# Reshaping a nanobody against ribosome-binding factor A

Our target was ribosome-binding factor A from Bacteroidota: MTTTRQHKVSRLLQKELGDYFQRQGSALTGGKMITVTVVRISPDLGVAKVYLSVFPGENAKEAVQAISDKAGLVRSELGNKLRNQLRHIPEFAFFLDDSLDYIDRIEDLLKDE

Our starting nanobody, numbered sequentially along its chain, was: QVQLVESGGGVVQPGRSLRLSCAASGFTGGILAMGWYRQAPGKQRELVASISVGSGYTNYADSVKGRFTISRDNSKNTMYLQMNSLKPEDTAVYYCATQAYREGGYGVPGHWGQGTQVTVSS

Every structure and binding outcome here was predicted by computation, and none was measured.

## Q99E + G107A

The first candidate, Q99E + G107A, was a large predicted setback against the starting design, our initial reference. The binder's Q99 had hydrogen-bonded to the target backbone at M33 and S53, while G107 had only grazed the surface. The candidate found no reliable pose. Glutamate lacks glutamine's hydrogen-bond donor, which may have mattered, though the swaps were not separated.

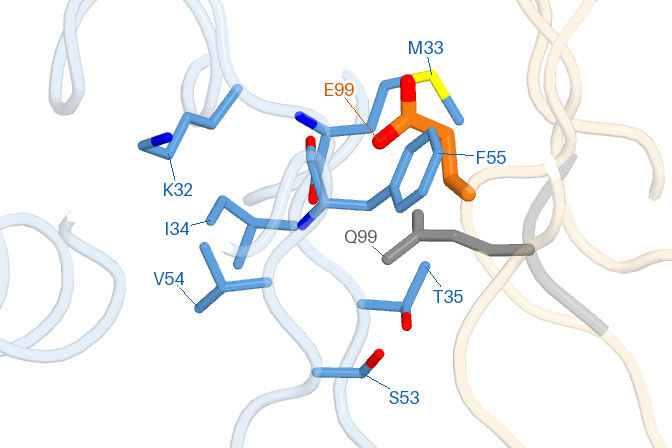
Q99E is overlaid on the earlier pose near target M33, T35, S53 and F55, with the old side chain gray, the new one orange and target residues blue. Here and below, any dashes link polar atoms that lie close in one sampled model; the text follows the consensus of the predictions, so the two can differ.

## S52N + V108A

Next, S52N + V108A improved predicted affinity, and both swaps entered the reference. Their own contacts persisted: binder position 52 lay against target Q22, and position 108 met target T37 while bonding through its backbone to S53.

The pose shifted, however. The binder's framework Y37 gained hydrogen bonds to the target backbone at M33 and F55, while binder N59, R102 and P109 lost contacts. Perhaps the smaller alanine let the nanobody settle differently.

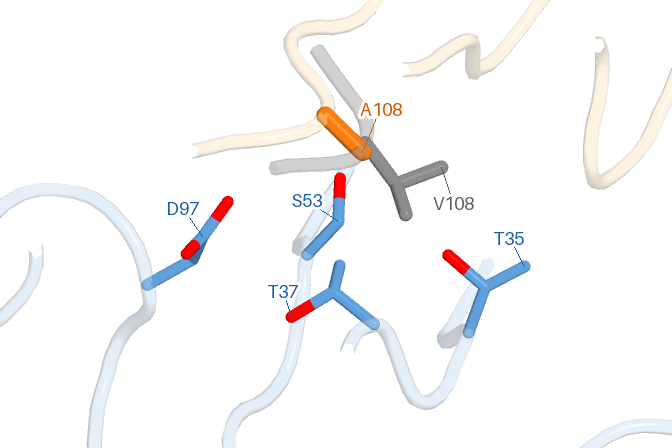
V108A is shown beside target T35, T37, S53 and D97.

## A33K + G104M

For A33K + G104M, the predicted outcome was a large loss of affinity. The binder's A33, in CDR1, had brushed target M33 and T35, and G104 had lacked a steady partner. No dependable pose emerged, so we could only suspect that a long, charged lysine fitted poorly against that strand.

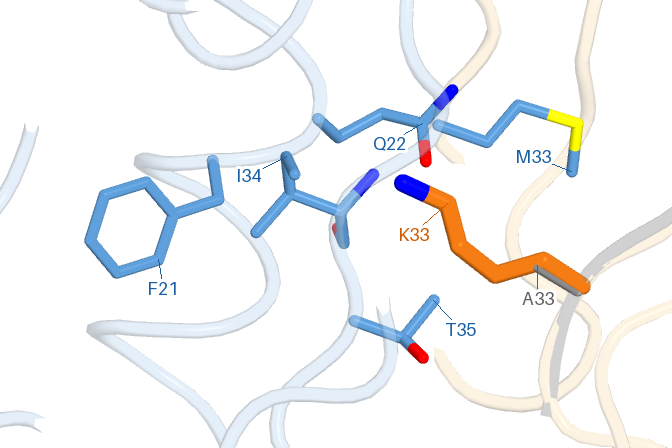
A33K is overlaid on the earlier pose near target Q22, M33 and T35.

## A33M + G110L

Once A33M + G110L was introduced, the nanobody became a far weaker predicted binder. Its A33 had skimmed target M33 and T35, and its G110 had skimmed target F55. With both enlarged, the complex could not be modelled with confidence. Such light contacts may have marked places with little spare room.

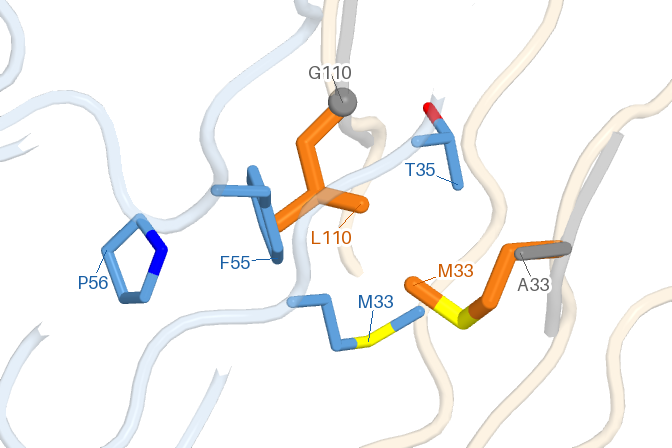
A33M + G110L is overlaid on the earlier pose near target M33, T35, F55 and P56.

## I51Q + A108N

The I51Q + A108N swaps compromised predicted affinity. Binder position 51 hardly met target Q22 in either form. N108 made a hydrogen bond to target D97, but gave up alanine's contact with T37 and its backbone bond to S53. Binder Y37 and L47 also came away from target M33, so the new polar contact apparently did not repay the losses.

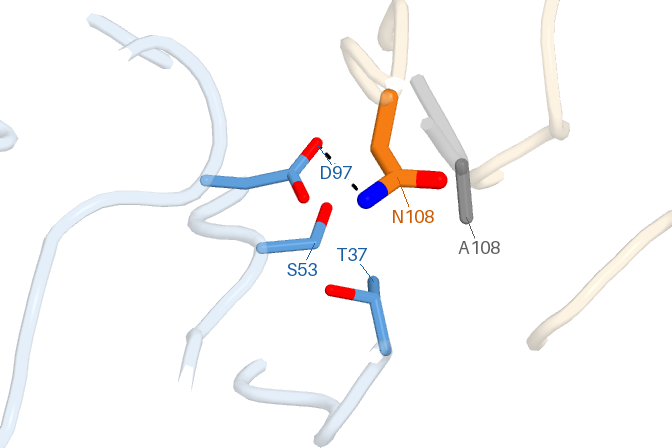
A108N is shown beside target T37, S53 and D97.

## N52M + Y101R

In short, N52M + Y101R was a major predicted setback. The binder's M52 reached target G18 as well as Q22. R101 preserved tyrosine's contacts with target T37 but lost its hydrogen bond to Q14. Elsewhere, binder S50 lost its backbone bond to target Q22, and L47 left target M33. This candidate alone could not tell us which swap was responsible.

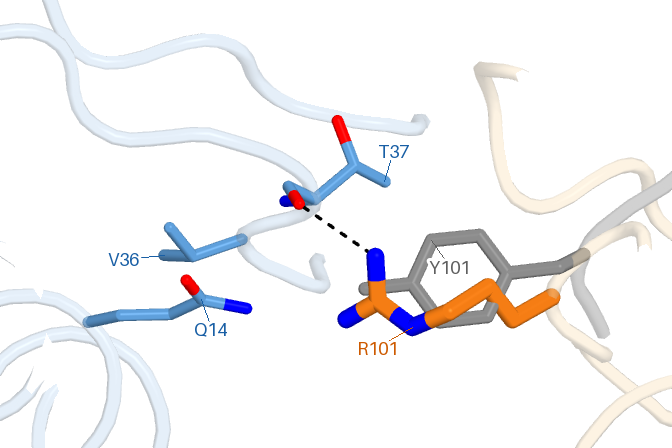
Y101R is shown beside target Q14, V36 and T37.

## A97I + Y106T

We noted that A97I + Y106T greatly weakened computed affinity. The binder's I97 added contact with target M33 alongside F55, while T106 lost tyrosine's packing against target D101 and R105. Binder Q99 also lost its bonds to the target backbone at M33 and S53. Extra bulk at 97 may have displaced this polar neighbour.

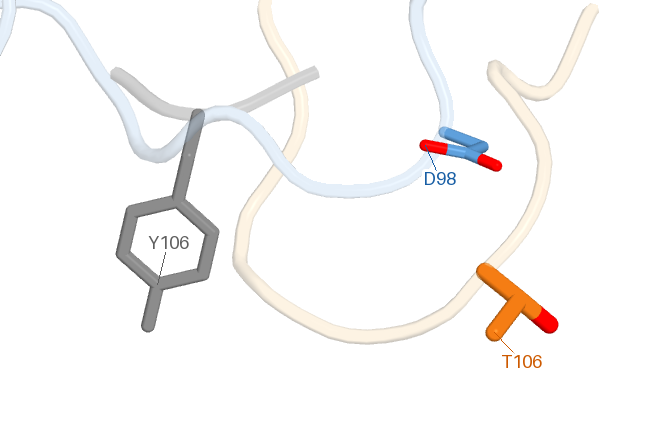
Y106T is shown near target D98, with the old binder overlaid on the new pose.

## S50Y + Y57H

For S50Y + Y57H, the prediction was a steep loss of affinity. The binder's S50 had bonded to target Q22 through both side chain and backbone. Y50 instead leaned on Q22 and bonded to the backbone of target F21. H57 met target D19 and made its own backbone bond to Q22. Losing serine's compact polar fit may have hurt, but the contacts did not explain so large a drop.

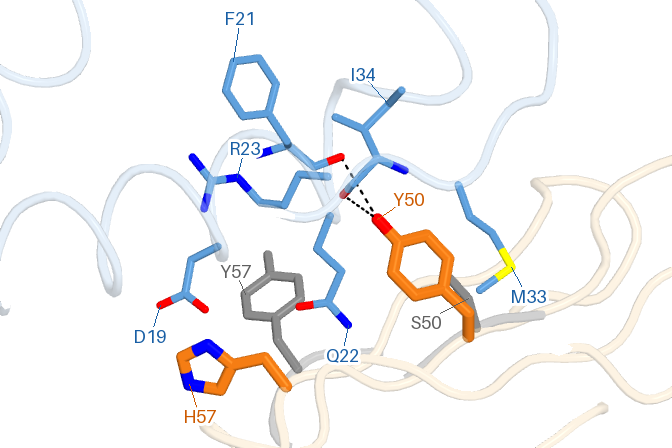
S50Y + Y57H is shown beside target D19, F21, Q22 and M33.

## M34Y + N52S

With M34Y + N52S in place, predicted binding was neither clearly tighter nor weaker, and the reference stayed. Binder position 34 still only brushed target M33, and serine at 52 met target Q22 as asparagine had. This hinted that V108A had driven the earlier gain, although M34Y clouded the comparison.

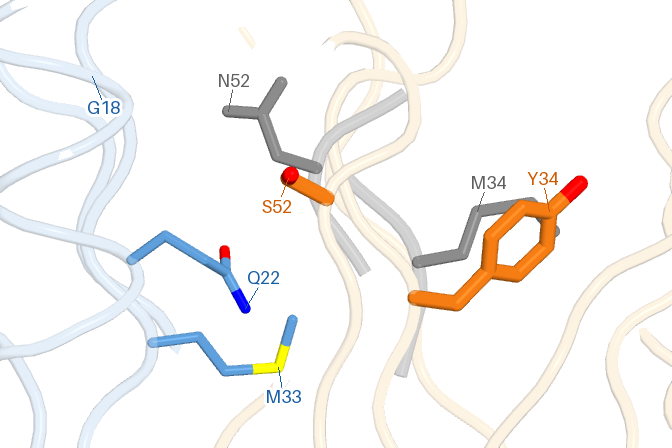
M34Y + N52S is shown beside target G18, Q22 and M33.

## Y106D + A108H

The Y106D + A108H pair reduced expected affinity. The binder's D106 lost contact with target D101 and R105, possibly repelled by that acid-rich stretch. H108 lost the contact with target T37 and the backbone bond to S53. As with asparagine, a larger polar residue at 108 seemed to keep the backbone from approaching closely.

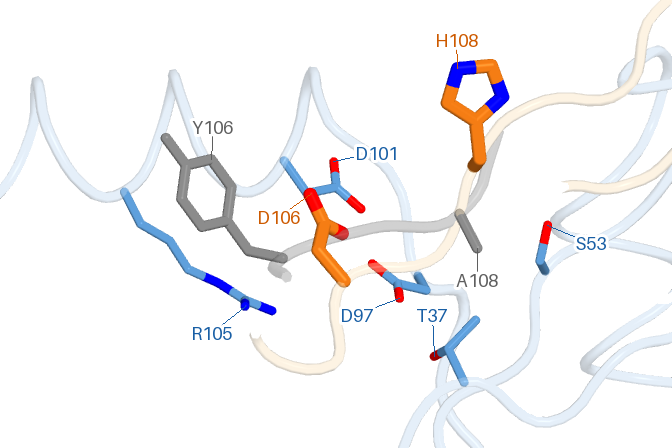
Y106D + A108H is shown beside target T37, S53, D97, D101 and R105.

## Q99K + Y101R

Q99K + Y101R amounted to a severe predicted setback. In the reference, binder Q99 had bonded to target M33, T35 and S53, and Y101 to target Q14 and T37. The candidate yielded no trustworthy pose. Both charged replacements at 99 had now fared badly, each with a companion swap, suggesting a need for a neutral amide that both donates and accepts hydrogen bonds.

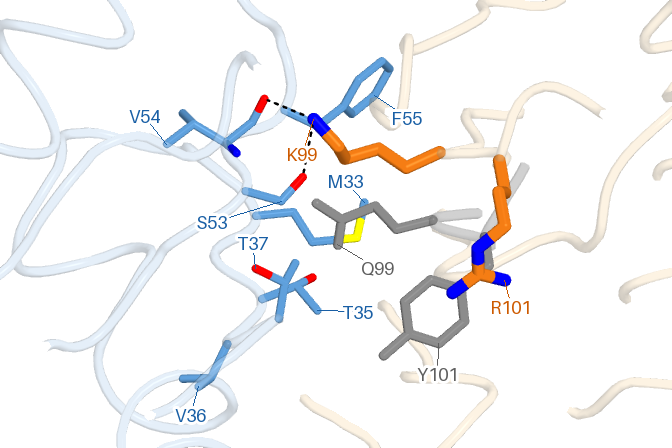
Q99K + Y101R is shown with target M33, T35, T37, S53 and F55.

## Y106M + G110A

Y106M + G110A sharply weakened predicted affinity. The binder's Y106 had rested against target D101 and R105, with G110 just reaching target F55. The new pose was too uncertain to interpret. Since this had also happened with G110L, glycine's size or backbone freedom may have mattered.

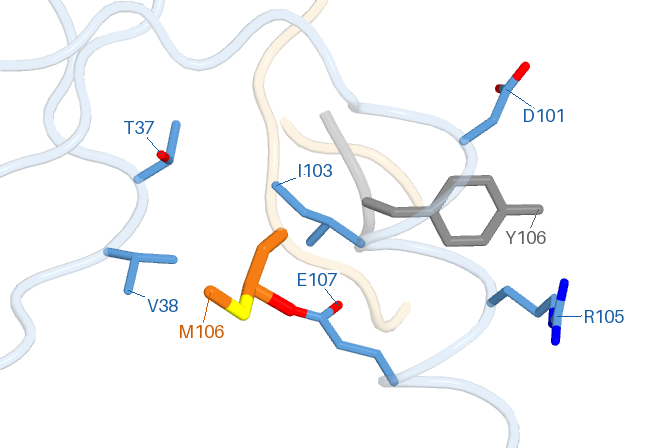
Y106M is shown with target T37, D101, I103 and R105.

## Y57I + Y106H

For Y57I + Y106H, the predicted outcome was a large gain of affinity, and this candidate became the reference. Where binder Y57 had met only target Q22, I57 nestled against D19, Q22 and R23 and bonded through its backbone to Q22. Binder N59 gained a bond to the backbone of target R23, although Q99 lost its bond to target T35.

H106 made no lasting contact. The likelier source of the gain was therefore isoleucine, whose compact, branched shape may have let CDR2 sit closer to the helix.

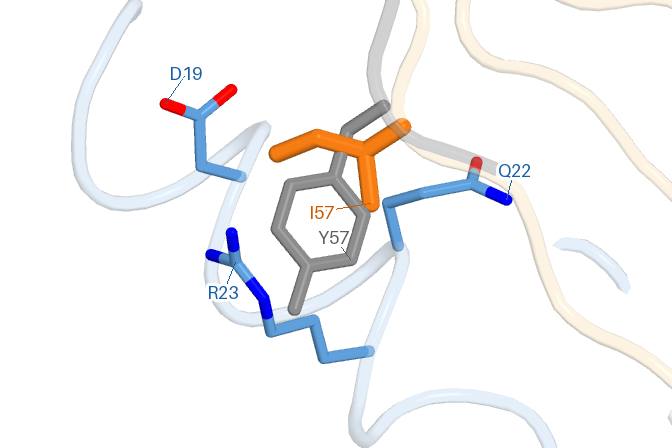
Y57I is shown beside target D19, Q22 and R23.

## L32N + A97L

Once L32N + A97L went in, modelled binding became far weaker. The binder's N32 still touched target T35, and L97 reached target M33 as well as F55. But the pose moved, binder Y37 and Q99 stopped packing against M33, and Q99 lost its bond to that residue's backbone. This echoed A97I: a larger side chain seemed to gain contact at its neighbours' expense.

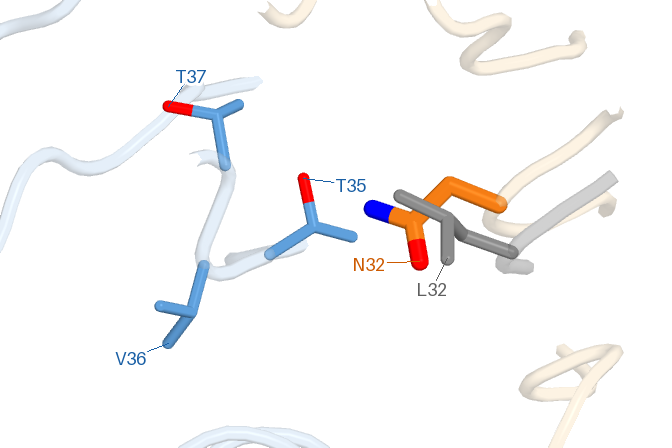
L32N is shown beside target T35, V36 and T37.

## Y101R + H106Y

The Y101R + H106Y swaps left predicted affinity about the same and were not kept. Binder R101 again held target T37 without the bond to Q14, while Y106 only grazed target S99 and I103. Unless these swaps offset each other, both were tolerated. That pointed to Y57I for the recent gain, and to N52M for the loss with N52M + Y101R.

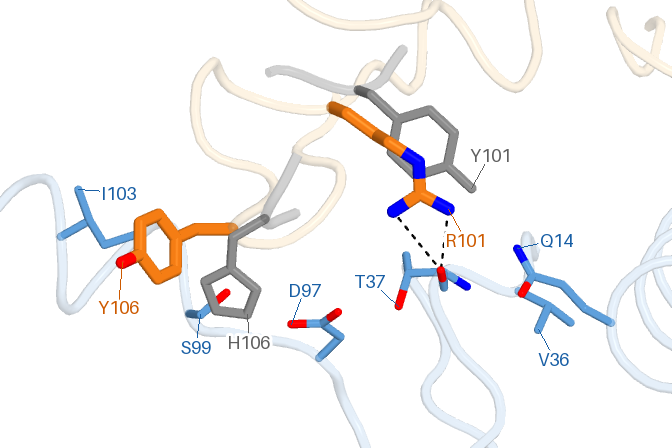
Y101R + H106Y is shown beside target Q14, T37, S99 and I103.

## I57Y + Q99E

The verdict on I57Y + Q99E was a large predicted setback. It removed both the isoleucine lying along target D19, Q22 and R23 and the glutamine bridging target M33 and S53. No credible pose remained, and earlier candidates gave us reason to suspect both swaps.

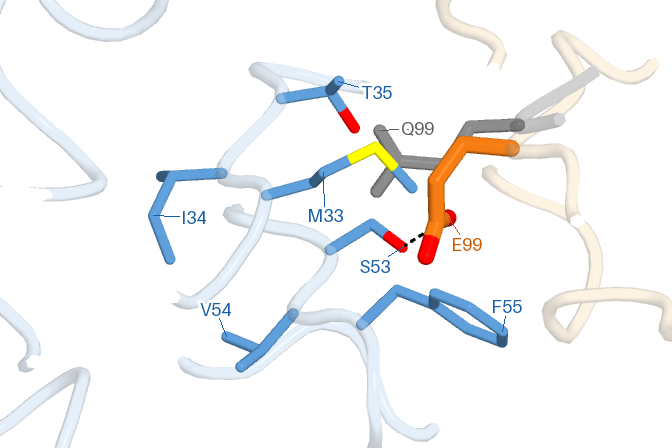
Q99E is shown with target M33, T35, S53 and F55.

## G35I + I51S

G35I + I51S substantially lowered computed affinity. The binder's G35 had lightly touched target M33, as I51 had target Q22, and the candidate could not be placed reliably. Isoleucine at 35 might have crowded M33, or serine at 51 might have loosened the nanobody's own core.

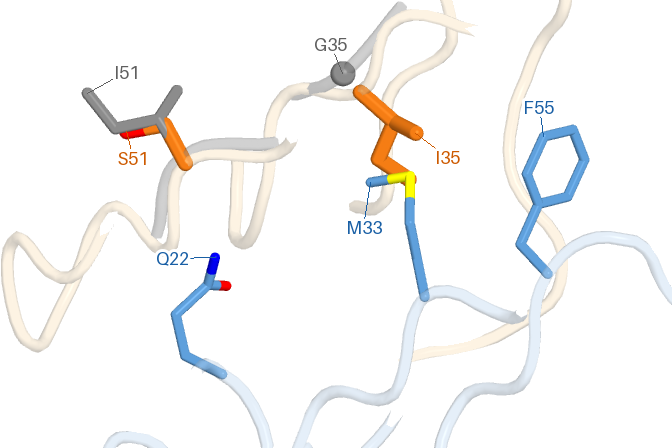
G35I + I51S is overlaid on the earlier pose near target Q22, M33 and F55.

## S52N + Y57I + Y106H + V108A

The best design carried these four swaps, had a confidently modelled interface, and was predicted to bind far better than the start.

Its sequence was: QVQLVESGGGVVQPGRSLRLSCAASGFTGGILAMGWYRQAPGKQRELVASINVGSGITNYADSVKGRFTISRDNSKNTMYLQMNSLKPEDTAVYYCATQAYREGGHGAPGHWGQGTQVTVSS

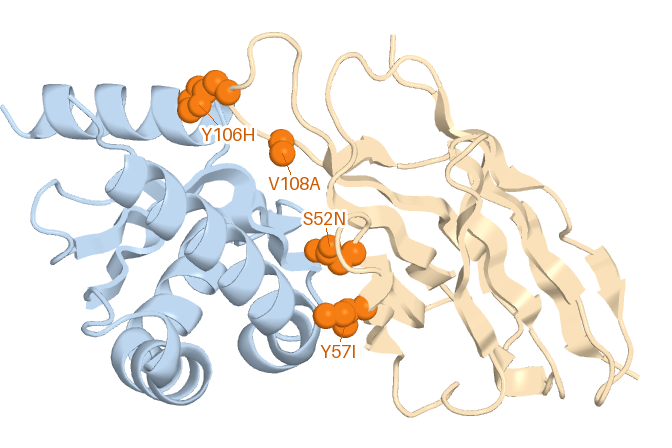
The whole complex is shown with the target pale blue, the binder pale orange, and the side chains changed by S52N + Y57I + Y106H + V108A as orange spheres.

So what did this target want? Because swaps came in pairs, our answers were inferences. Along the target's strands, the predictions favored a neutral glutamine at binder 99, bridging the backbone at target M33 and S53. Around it, binder Y37, L47 and W112 supplied aromatic and aliphatic cover for target M33, F55 and P56. A small alanine at binder 108 preserved the backbone bond to target S53, and either tyrosine or arginine at 101 could hold target T37.

Along the target helix bearing D19, Q22 and R23, the predictions favored a branched, hydrophobic isoleucine at binder 57, with small polar residues at 50, 52, 55 and 59. Contact from binder 106 appeared dispensable.

They disfavored charge at binder 99, polar replacements at 51, larger polar residues at 108, and added bulk at 33, 35, 50, 97 and 110. Above all, they favored keeping the small residues facing target M33 and F55 small, leaving room for the hydrogen bonds to the target's backbone.